Target, an ASCH domain-containing protein: MKYNMNLNNGPFKSIKNGTKVIELRLNDEKRKLLKVGDEIEFTNRDTNEKLLVDIINLYNYASFDELYKHFDKIEMGYTADEVADPKDMETYYSKEEQEKYGVLGIKIKVKSRR

Starting nanobody (VHH), numbered sequentially along the chain: QWQLVESGGGLVQAGGSLRLSCTASGFTFSSHWMGWYRQTAGNEREWVAFIRRGGGTDYADSVKGRFTISRDNAKNTVYLQMNSLKPEDTAVYYCAAERPSGDGVDDDRGRYWGQGTPVTVSS

Predicted starting complex, target first:
């Protein structure tokens, strides 16, 4: 199955260059459909560039507070000079939304034309 | 409530320079990645430059070597120095703020936008 998702330019470039391998989402009804072996086509919402990835693994947690304990910050798309803080995700997903749905780490592998 | 206010736009001759500023309020500026975008009539908004909260920068190919993004966290301000301007740089320029990890959603949620400042480069 192939899904379409959007990314802001920063995370998109980090996935394209291979440093970000864990995408972070609310485990909402759309994300609950995802399965290992499915494909995601990401669209850079800023440039319209597209990037095709395979879903390698899916990790469910109760909150981003818990998810952040299990992955290196570079894998999640932070740079070495940044501090990874799960509160960063509250701009996207309130604590109430996280409690209601849970959160999802999506491990991906780029399958672009290279 | 948060606010982003751009300034410094105007009319300039090709080959000239402008410096855009964007001043933020109502949120913690130093915790955000900042970007500049531009839009011409009838077209989608185009990314121009990006600066991470730690100072790392990135640029669209069309502006590399001509534009420089910088930030002053003490003044809650991000800048775009635009040199060697060309008529194709004519656009409304927008400042944006976002958090550094995962976009999280299918829409533009988690990004704050300014109102824009027009730039016209005449030949």
């Amino acid at each position: 199955m192939k899904y379409n998702m959007n990314l802001n330019n920063g995370p998109f470039k980090s996935i394209k260059n291979g440093t970000k391998v864990i995408e972070l989402r609310l485990n909402d009804e759309k994300r609950k459909l995802l399965k290992v072996g499915d494909e995601i086509e990401f669209t850079n919402r800023d440039t319209n560039e597209k990037l095709l990835v395979d879903i390698i693994n899916l990790y469910n947690y109760a909150s981003f507070d818990e998810l952040y304990k299990h992955f290196d910050k570079i894998e999640m798309g932070y740079t070495a000079d940044e501090v990874a803080d799960p509160k960063d995700m509250e701009t996207y997903y309130s604590k109430e939304e996280q409690e209601k749905y849970g959160v999802l780490g999506i491990k991906i592998k780029v399958k672009s034309r290279r | 409530q948060w606010q982003l206010v751009e300034s410094g736009g105007g009319l300039v001759q090709a080959g000239g320079s402008l410096r855009l500023s964007c001043t933020a309020s109502g949120f913690t500026f130093s915790s955000h990645w900042m970007g500049w975008y531009r839009q011409t009539a009838g077209n989608e908004r185009e990314w121009v430059a990006f600066i991470r909260r730690g100072g790392g920068t990135d640029y669209a190919d069309s502006v590399k070597g001509r534009f420089t993004i910088s930030r002053d966290n003490a003044k809650n301000t991000v800048y775009l120095q635009m040199n060697s301007l060309k008529p194709e740089d004519t656009a409304v320029y927008y400042c944006a703020a976002e958090r550094p990890s995962g976009d999280g959603v299918d829409d533009d949620r988690g990004r704050y936008w300014g109102q824009g400042t027009p730039v016209t480069v005449s030949s």

All structures and binding outcomes below were predicted computationally, not measured.

## Round 1: R52Q, D106E, R109W

With R52Q in CDR2 and D106E and R109W in CDR3, predicted binding was weaker than for the starting design, which remained the current lead. R52 had packed against target T79, D106 had paired with target R25, K30 and R31, and R109 with target E97. The variant could not be placed reliably, so disruption of these salt bridges is only a possible cause.

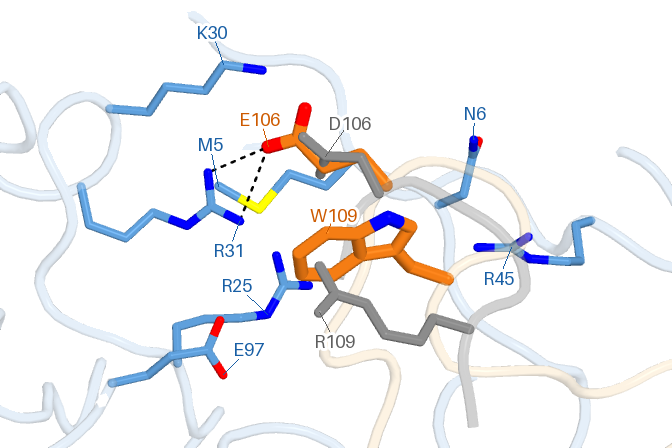
D106E and R109W (old side chains gray, new orange) with target R25, K30, R31 and E97 (blue). Only one of the repeated predictions is pictured each time, with dashes for its possible hydrogen bonds; the text counts only contacts that most of the models share.

## Round 2: R111S

Modelled binding after the CDR3 edit R111S was weaker. Arginine had hydrogen-bonded to target N8 and formed a salt bridge with target D46, which a short, neutral serine cannot replace. No dependable bound structure emerged.

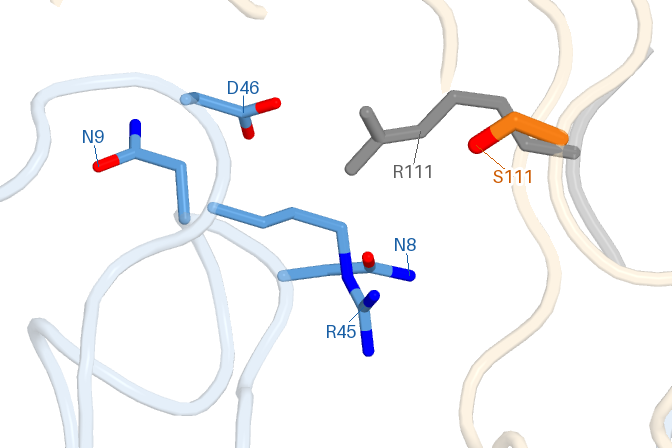
R111S, overlaid on the earlier design's pose, with target N8, N9, R45 and D46.

## Round 3: G56S

When CDR2 took on G56S, predicted engagement was greatly enhanced, and the variant became the current lead. Glycine had no consistent partner, and serine only grazed target T79. Binder D108 gained packing against target R45, while hydrogen bonds to target D46 and N8 disappeared. These contacts did not explain so large a gain.

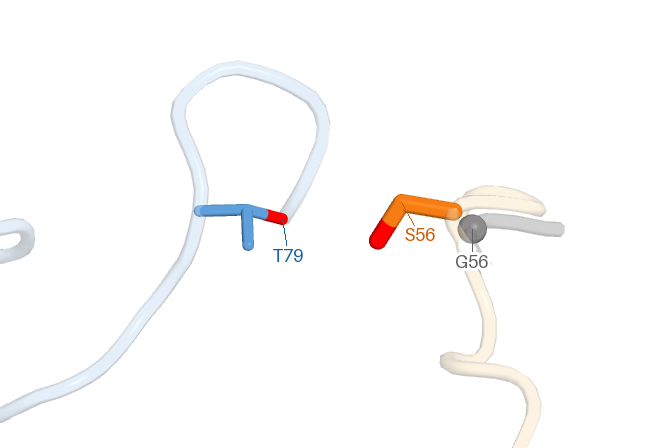
G56S with target T79.

## Round 4: G54P

Given G54P in CDR2, the model expected greatly diminished binding. Both residues merely brushed target D81, but binder W33 lost its packing against target E82. Proline may have restricted a backbone that needed glycine's freedom.

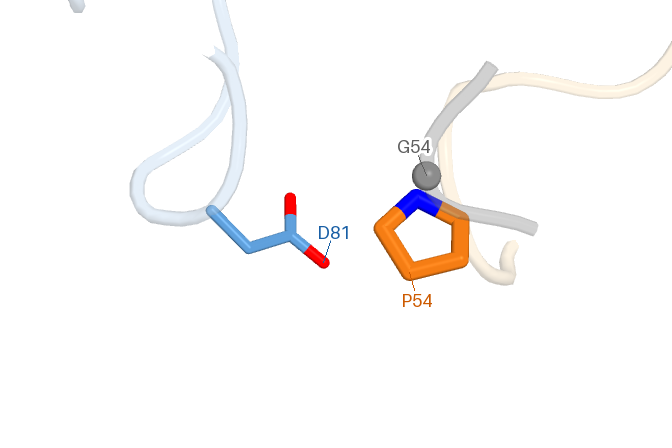
G54P with target D81.

## Round 5: D58G

With D58G in CDR2, computed binding was far weaker than for the current lead. Aspartate had packed against target K13 and formed a salt bridge with it. The glycine variant had no reliable placement, suggesting that this pair helped anchor the binder.

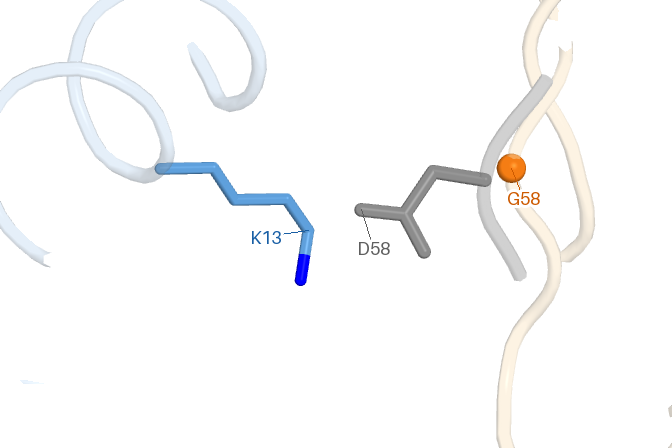
D58G with target K13.

## Round 6: S101P

Predicted binding after the CDR3 edit S101P was stronger, and the edit was kept. Serine had hydrogen-bonded to the backbone of target M76 and rested against Y78. Proline gave up that bond but packed against target L24, G77, Y78 and M89, a largely nonpolar patch that probably suited its ring better.

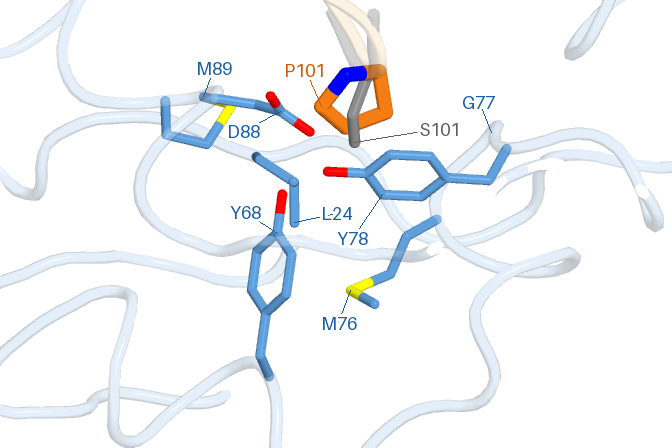
S101P with target L24, M76, G77, Y78 and M89.

## Round 7: R52Y, V105P, D108G

When the binder took on R52Y in CDR2 and V105P and D108G in CDR3, modelled engagement was enhanced, and all three were carried forward. Y52 packed against target T79, which arginine had only skimmed in the current lead. P105 retained valine's backbone hydrogen bond to target R45 and lay against target Y92 as well as Y93. G108 surrendered most of the aspartate's contact with R45. Better ring packing may have outweighed that loss, but no edit was tested alone.

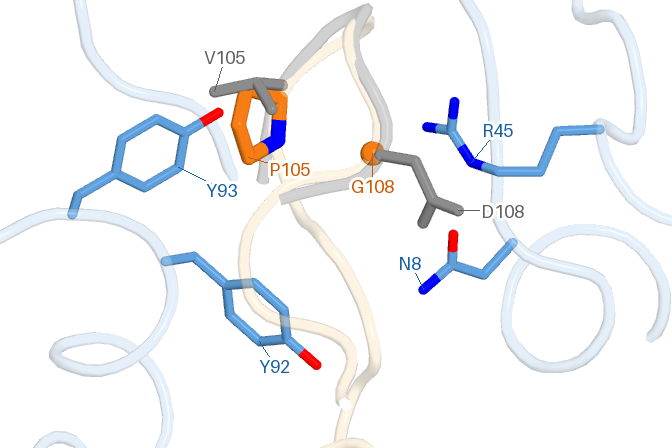
V105P and D108G with target R45, Y92 and Y93.

## Round 8: G55L, S56R, D58Y

Given the CDR2 edits G55L, S56R and D58Y, the model expected diminished binding. L55 found no stable partner, and R56 only brushed target N17 and T79. Y58 packed against target K13 without aspartate's salt bridge, a plausible cost in light of D58G.

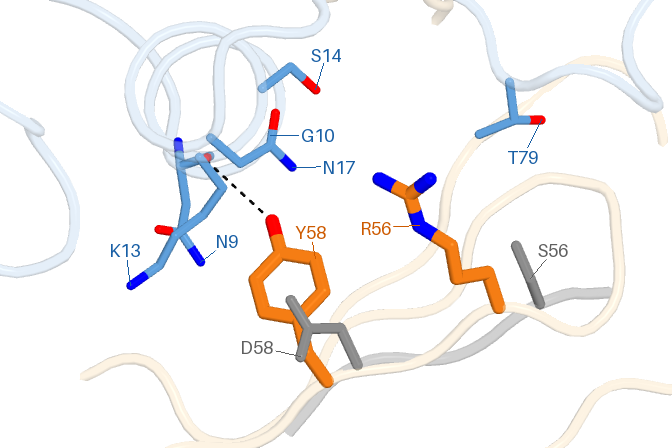
D58Y and S56R with target K13, N17 and T79.

## Round 9: D103Q, D107R, G110F

With D103Q, D107R and G110F in CDR3, predicted binding was weaker than for the current lead. R107 gained a salt bridge to target E97, and F110 packed against target T91 and Y92. However, Q103 lacked aspartate's salt bridge to target K20, and binder D106 lost its backbone hydrogen bonds to target N6 and R45. The losses apparently outweighed the additions.

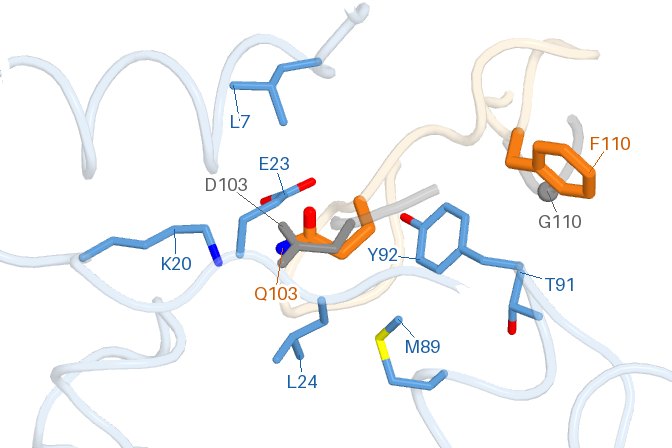
D103Q and G110F with target K20, L24, M89, T91 and Y92.

## Round 10: P105Y

Computed binding after the CDR3 edit P105Y was weaker. Tyrosine added hydrogen bonds to target D28 and R31 but lost proline's packing against target Y92. Binder D103 also switched its salt bridge from target K20 to R25, suggesting that the larger residue reseated the loop.

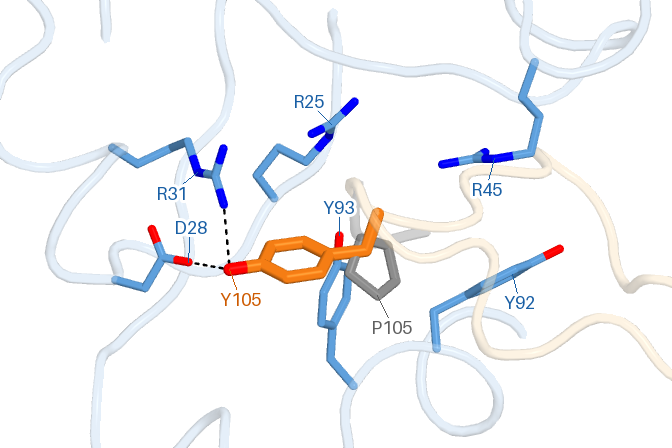
P105Y with target D28, R31, Y92 and Y93.

## Round 11: P101E, G102R, D103F

When CDR3 took on P101E, G102R and D103F, predicted engagement was severely impaired, with no trustworthy bound structure. P101 had packed against target G77, Y78 and M89, the G102 backbone had bonded to target N8, and D103 had paired with target K20. Added bulk and rearranged charges probably suited this close-fitting stretch poorly.

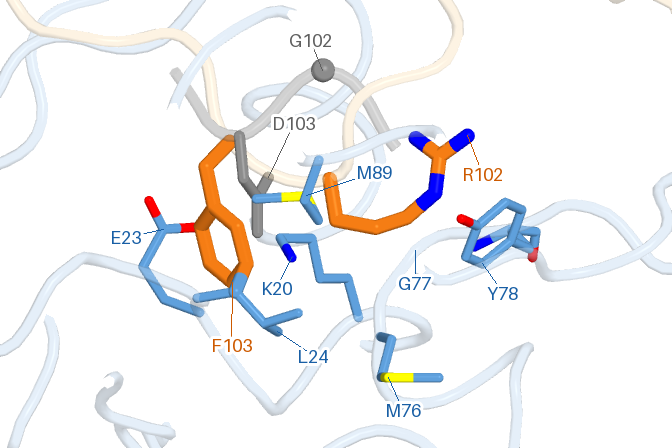
D103F and G102R with target K20, E23, L24 and M89.

## Round 12: S56F, G102M, R111A

Given S56F in CDR2 and G102M and R111A in CDR3, the model expected diminished binding. F56 engaged target D81 more closely than serine had. M102 exchanged glycine's backbone bond to target N8 for packing against target Y92, and A111 lost the salt bridge to target D46. Binder E98 also released N8, so the new packing may not have repaid the polar losses.

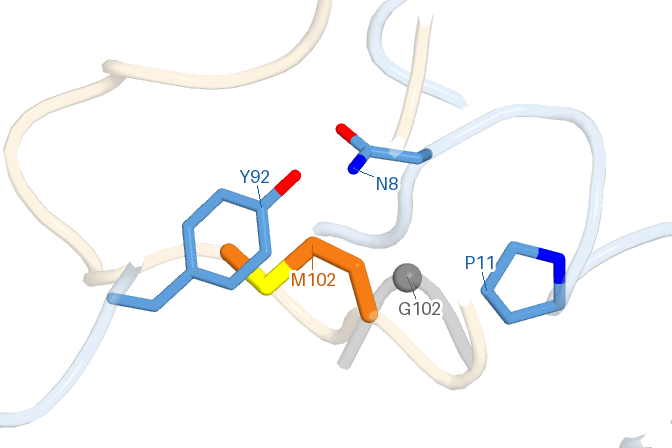
G102M with target N8, P11 and Y92.

## Round 13: Y52L, E98V, D103V

With Y52L in CDR2 and E98V and D103V in CDR3, modelled binding was far weaker than for the current lead. L52 still packed against target T79. V98 lost the hydrogen bond to target N8, while V103 kept contact with target L24 and M89 but lost the bonds to target K20 and the L24 backbone. Removing the carboxylates was the likelier cause.

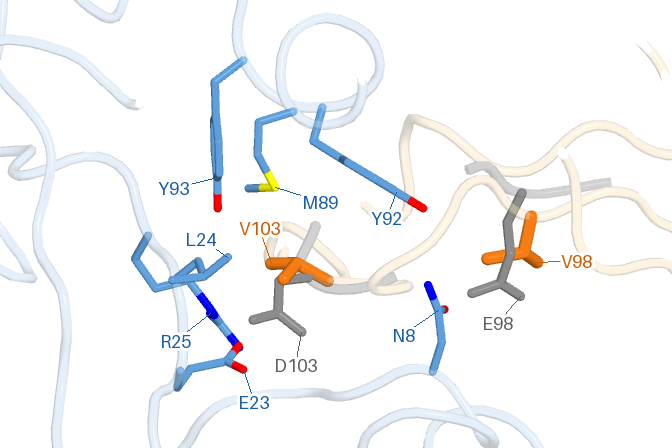
D103V and E98V with target N8, L24, M89 and Y92.

## Round 14: W33H, R53S, P100I

Predicted binding after W33H in CDR1, R53S in CDR2 and P100I in CDR3 was far weaker. H33 scarcely reached target E82, which tryptophan had both packed against and hydrogen-bonded. S53 hydrogen-bonded to E82 but lacked arginine's salt bridges to target E82 and D88. I100 retained target Y78 but left E82. Together, the edits appeared to loosen the hold on this acidic patch.

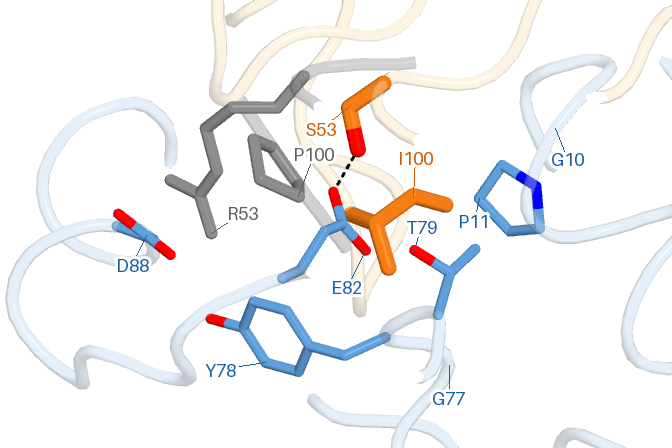
R53S and P100I with target Y78, E82 and D88.

## Round 15: R99K, G102A, G104P

When CDR3 took on R99K, G102A and G104P, computed engagement was impaired. K99 preserved arginine's contacts, including the salt bridge to target D88, and P104 added packing against target N8 and Y92. A102 met target P11 but lost the backbone bond to N8. Replacing both glycines may have constrained the loop unfavorably.

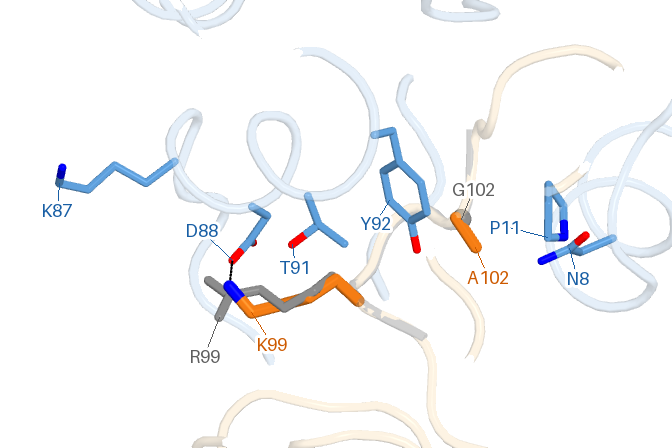
R99K and G102A with target N8, P11, D88 and Y92.

## Round 16: P100I

Given P100I alone in CDR3, the model expected greatly diminished binding. Isoleucine packed against target Y78 and E82, as proline had. Yet binder E98 lost its contact with target N8, and binder D103 its salt bridge to target K20, suggesting that proline mattered for loop shape.

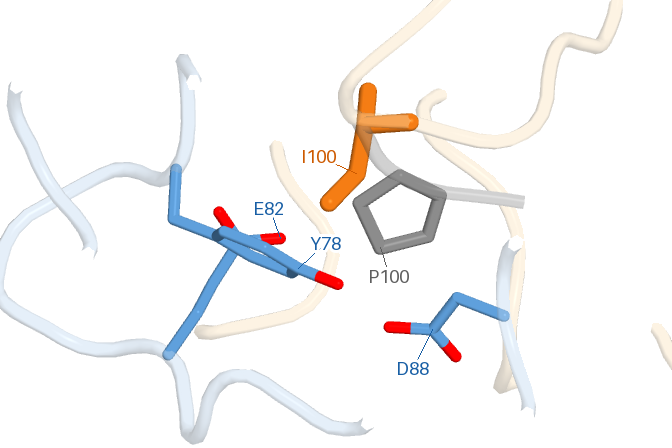
P100I with target Y78, E82 and D88.

## Round 17: E98M

With E98M in CDR3, predicted binding was weaker than for the current lead. Methionine still packed against target N8 but lacked glutamate's hydrogen bond to it. Binder R111 gained a bond to N8, apparently without making up the difference.

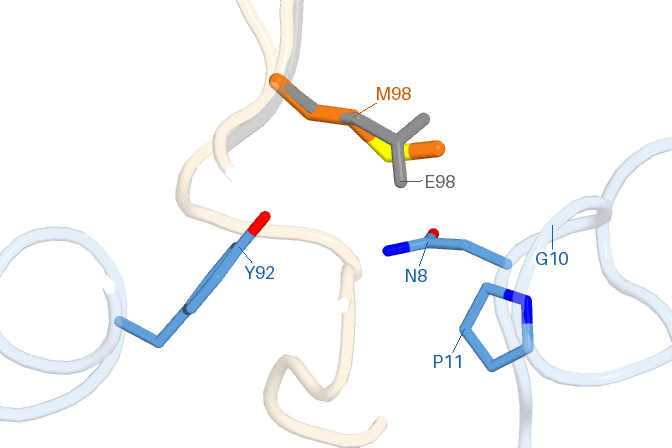
E98M with target N8, G10, P11 and Y92.

## Round 18: Y52N, R99K, G102V

Modelled binding after Y52N in CDR2 and R99K and G102V in CDR3 was far weaker. N52 replaced packing against target T79 with hydrogen bonds to target T79 and D81. K99 held target D88 but no longer packed against target T91 or Y92. V102 lay against target L24, M89 and Y92, possibly displacing binder D103, which lost its salt bridge to target K20 and its packing against L24.

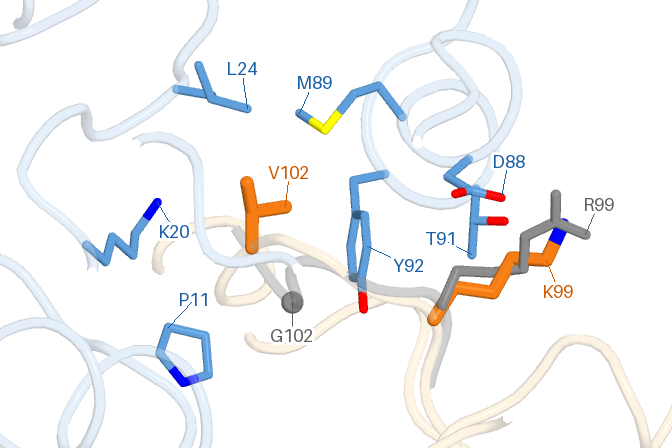
R99K and G102V with target K20, L24, D88, M89 and Y92.

## Best design

The round 7 variant ranked highest, with far stronger predicted binding than the start. It carried R52Y, G56S, S101P, V105P and D108G.

Final sequence: QWQLVESGGGLVQAGGSLRLSCTASGFTFSSHWMGWYRQTAGNEREWVAFIYRGGSTDYADSVKGRFTISRDNAKNTVYLQMNSLKPEDTAVYYCAAERPPGDGPDDGRGRYWGQGTPVTVSS

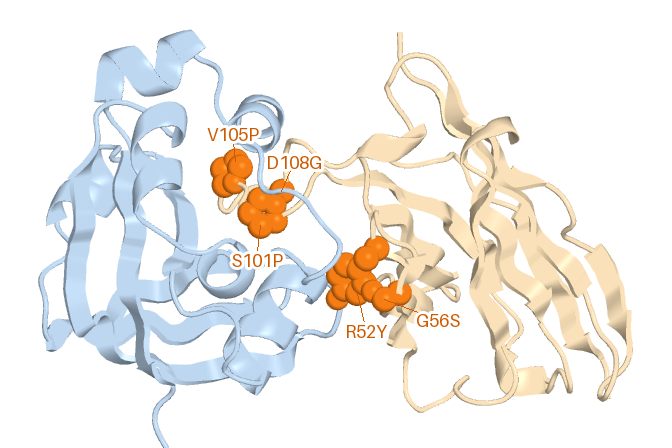
The final complex, with the target pale blue, the binder pale orange and side chains that differ from the start as orange spheres.

## What the predictions favored

CDR3 carried most of the modelled interface. The predictions favored proline at binder positions 100, 101 and 105, against target Y78, M89, Y92 and Y93. Around these, they favored a hydrogen-bonding E98 for target N8 and a basic R111 for target D46. In CDR2, they preferred an acidic D58 for target K13, a flexible G54, and serine over glycine at 56, for unclear reasons.

Other preferences rested on combined edits and were less certain: acidic D103 and D106 facing target K20, R25, K30 and R31; basic R53, R99 and R109 facing target E82, D88 and E97; aromatic W33 and Y52 against target E82 and T79, respectively; and glycine at 102.

The predictions argued against removing these charge pairs, enlarging binder position 102, introducing proline at 54 or replacing the CDR3 prolines. Added contacts seldom compensated when the existing CDR3 contacts were disturbed.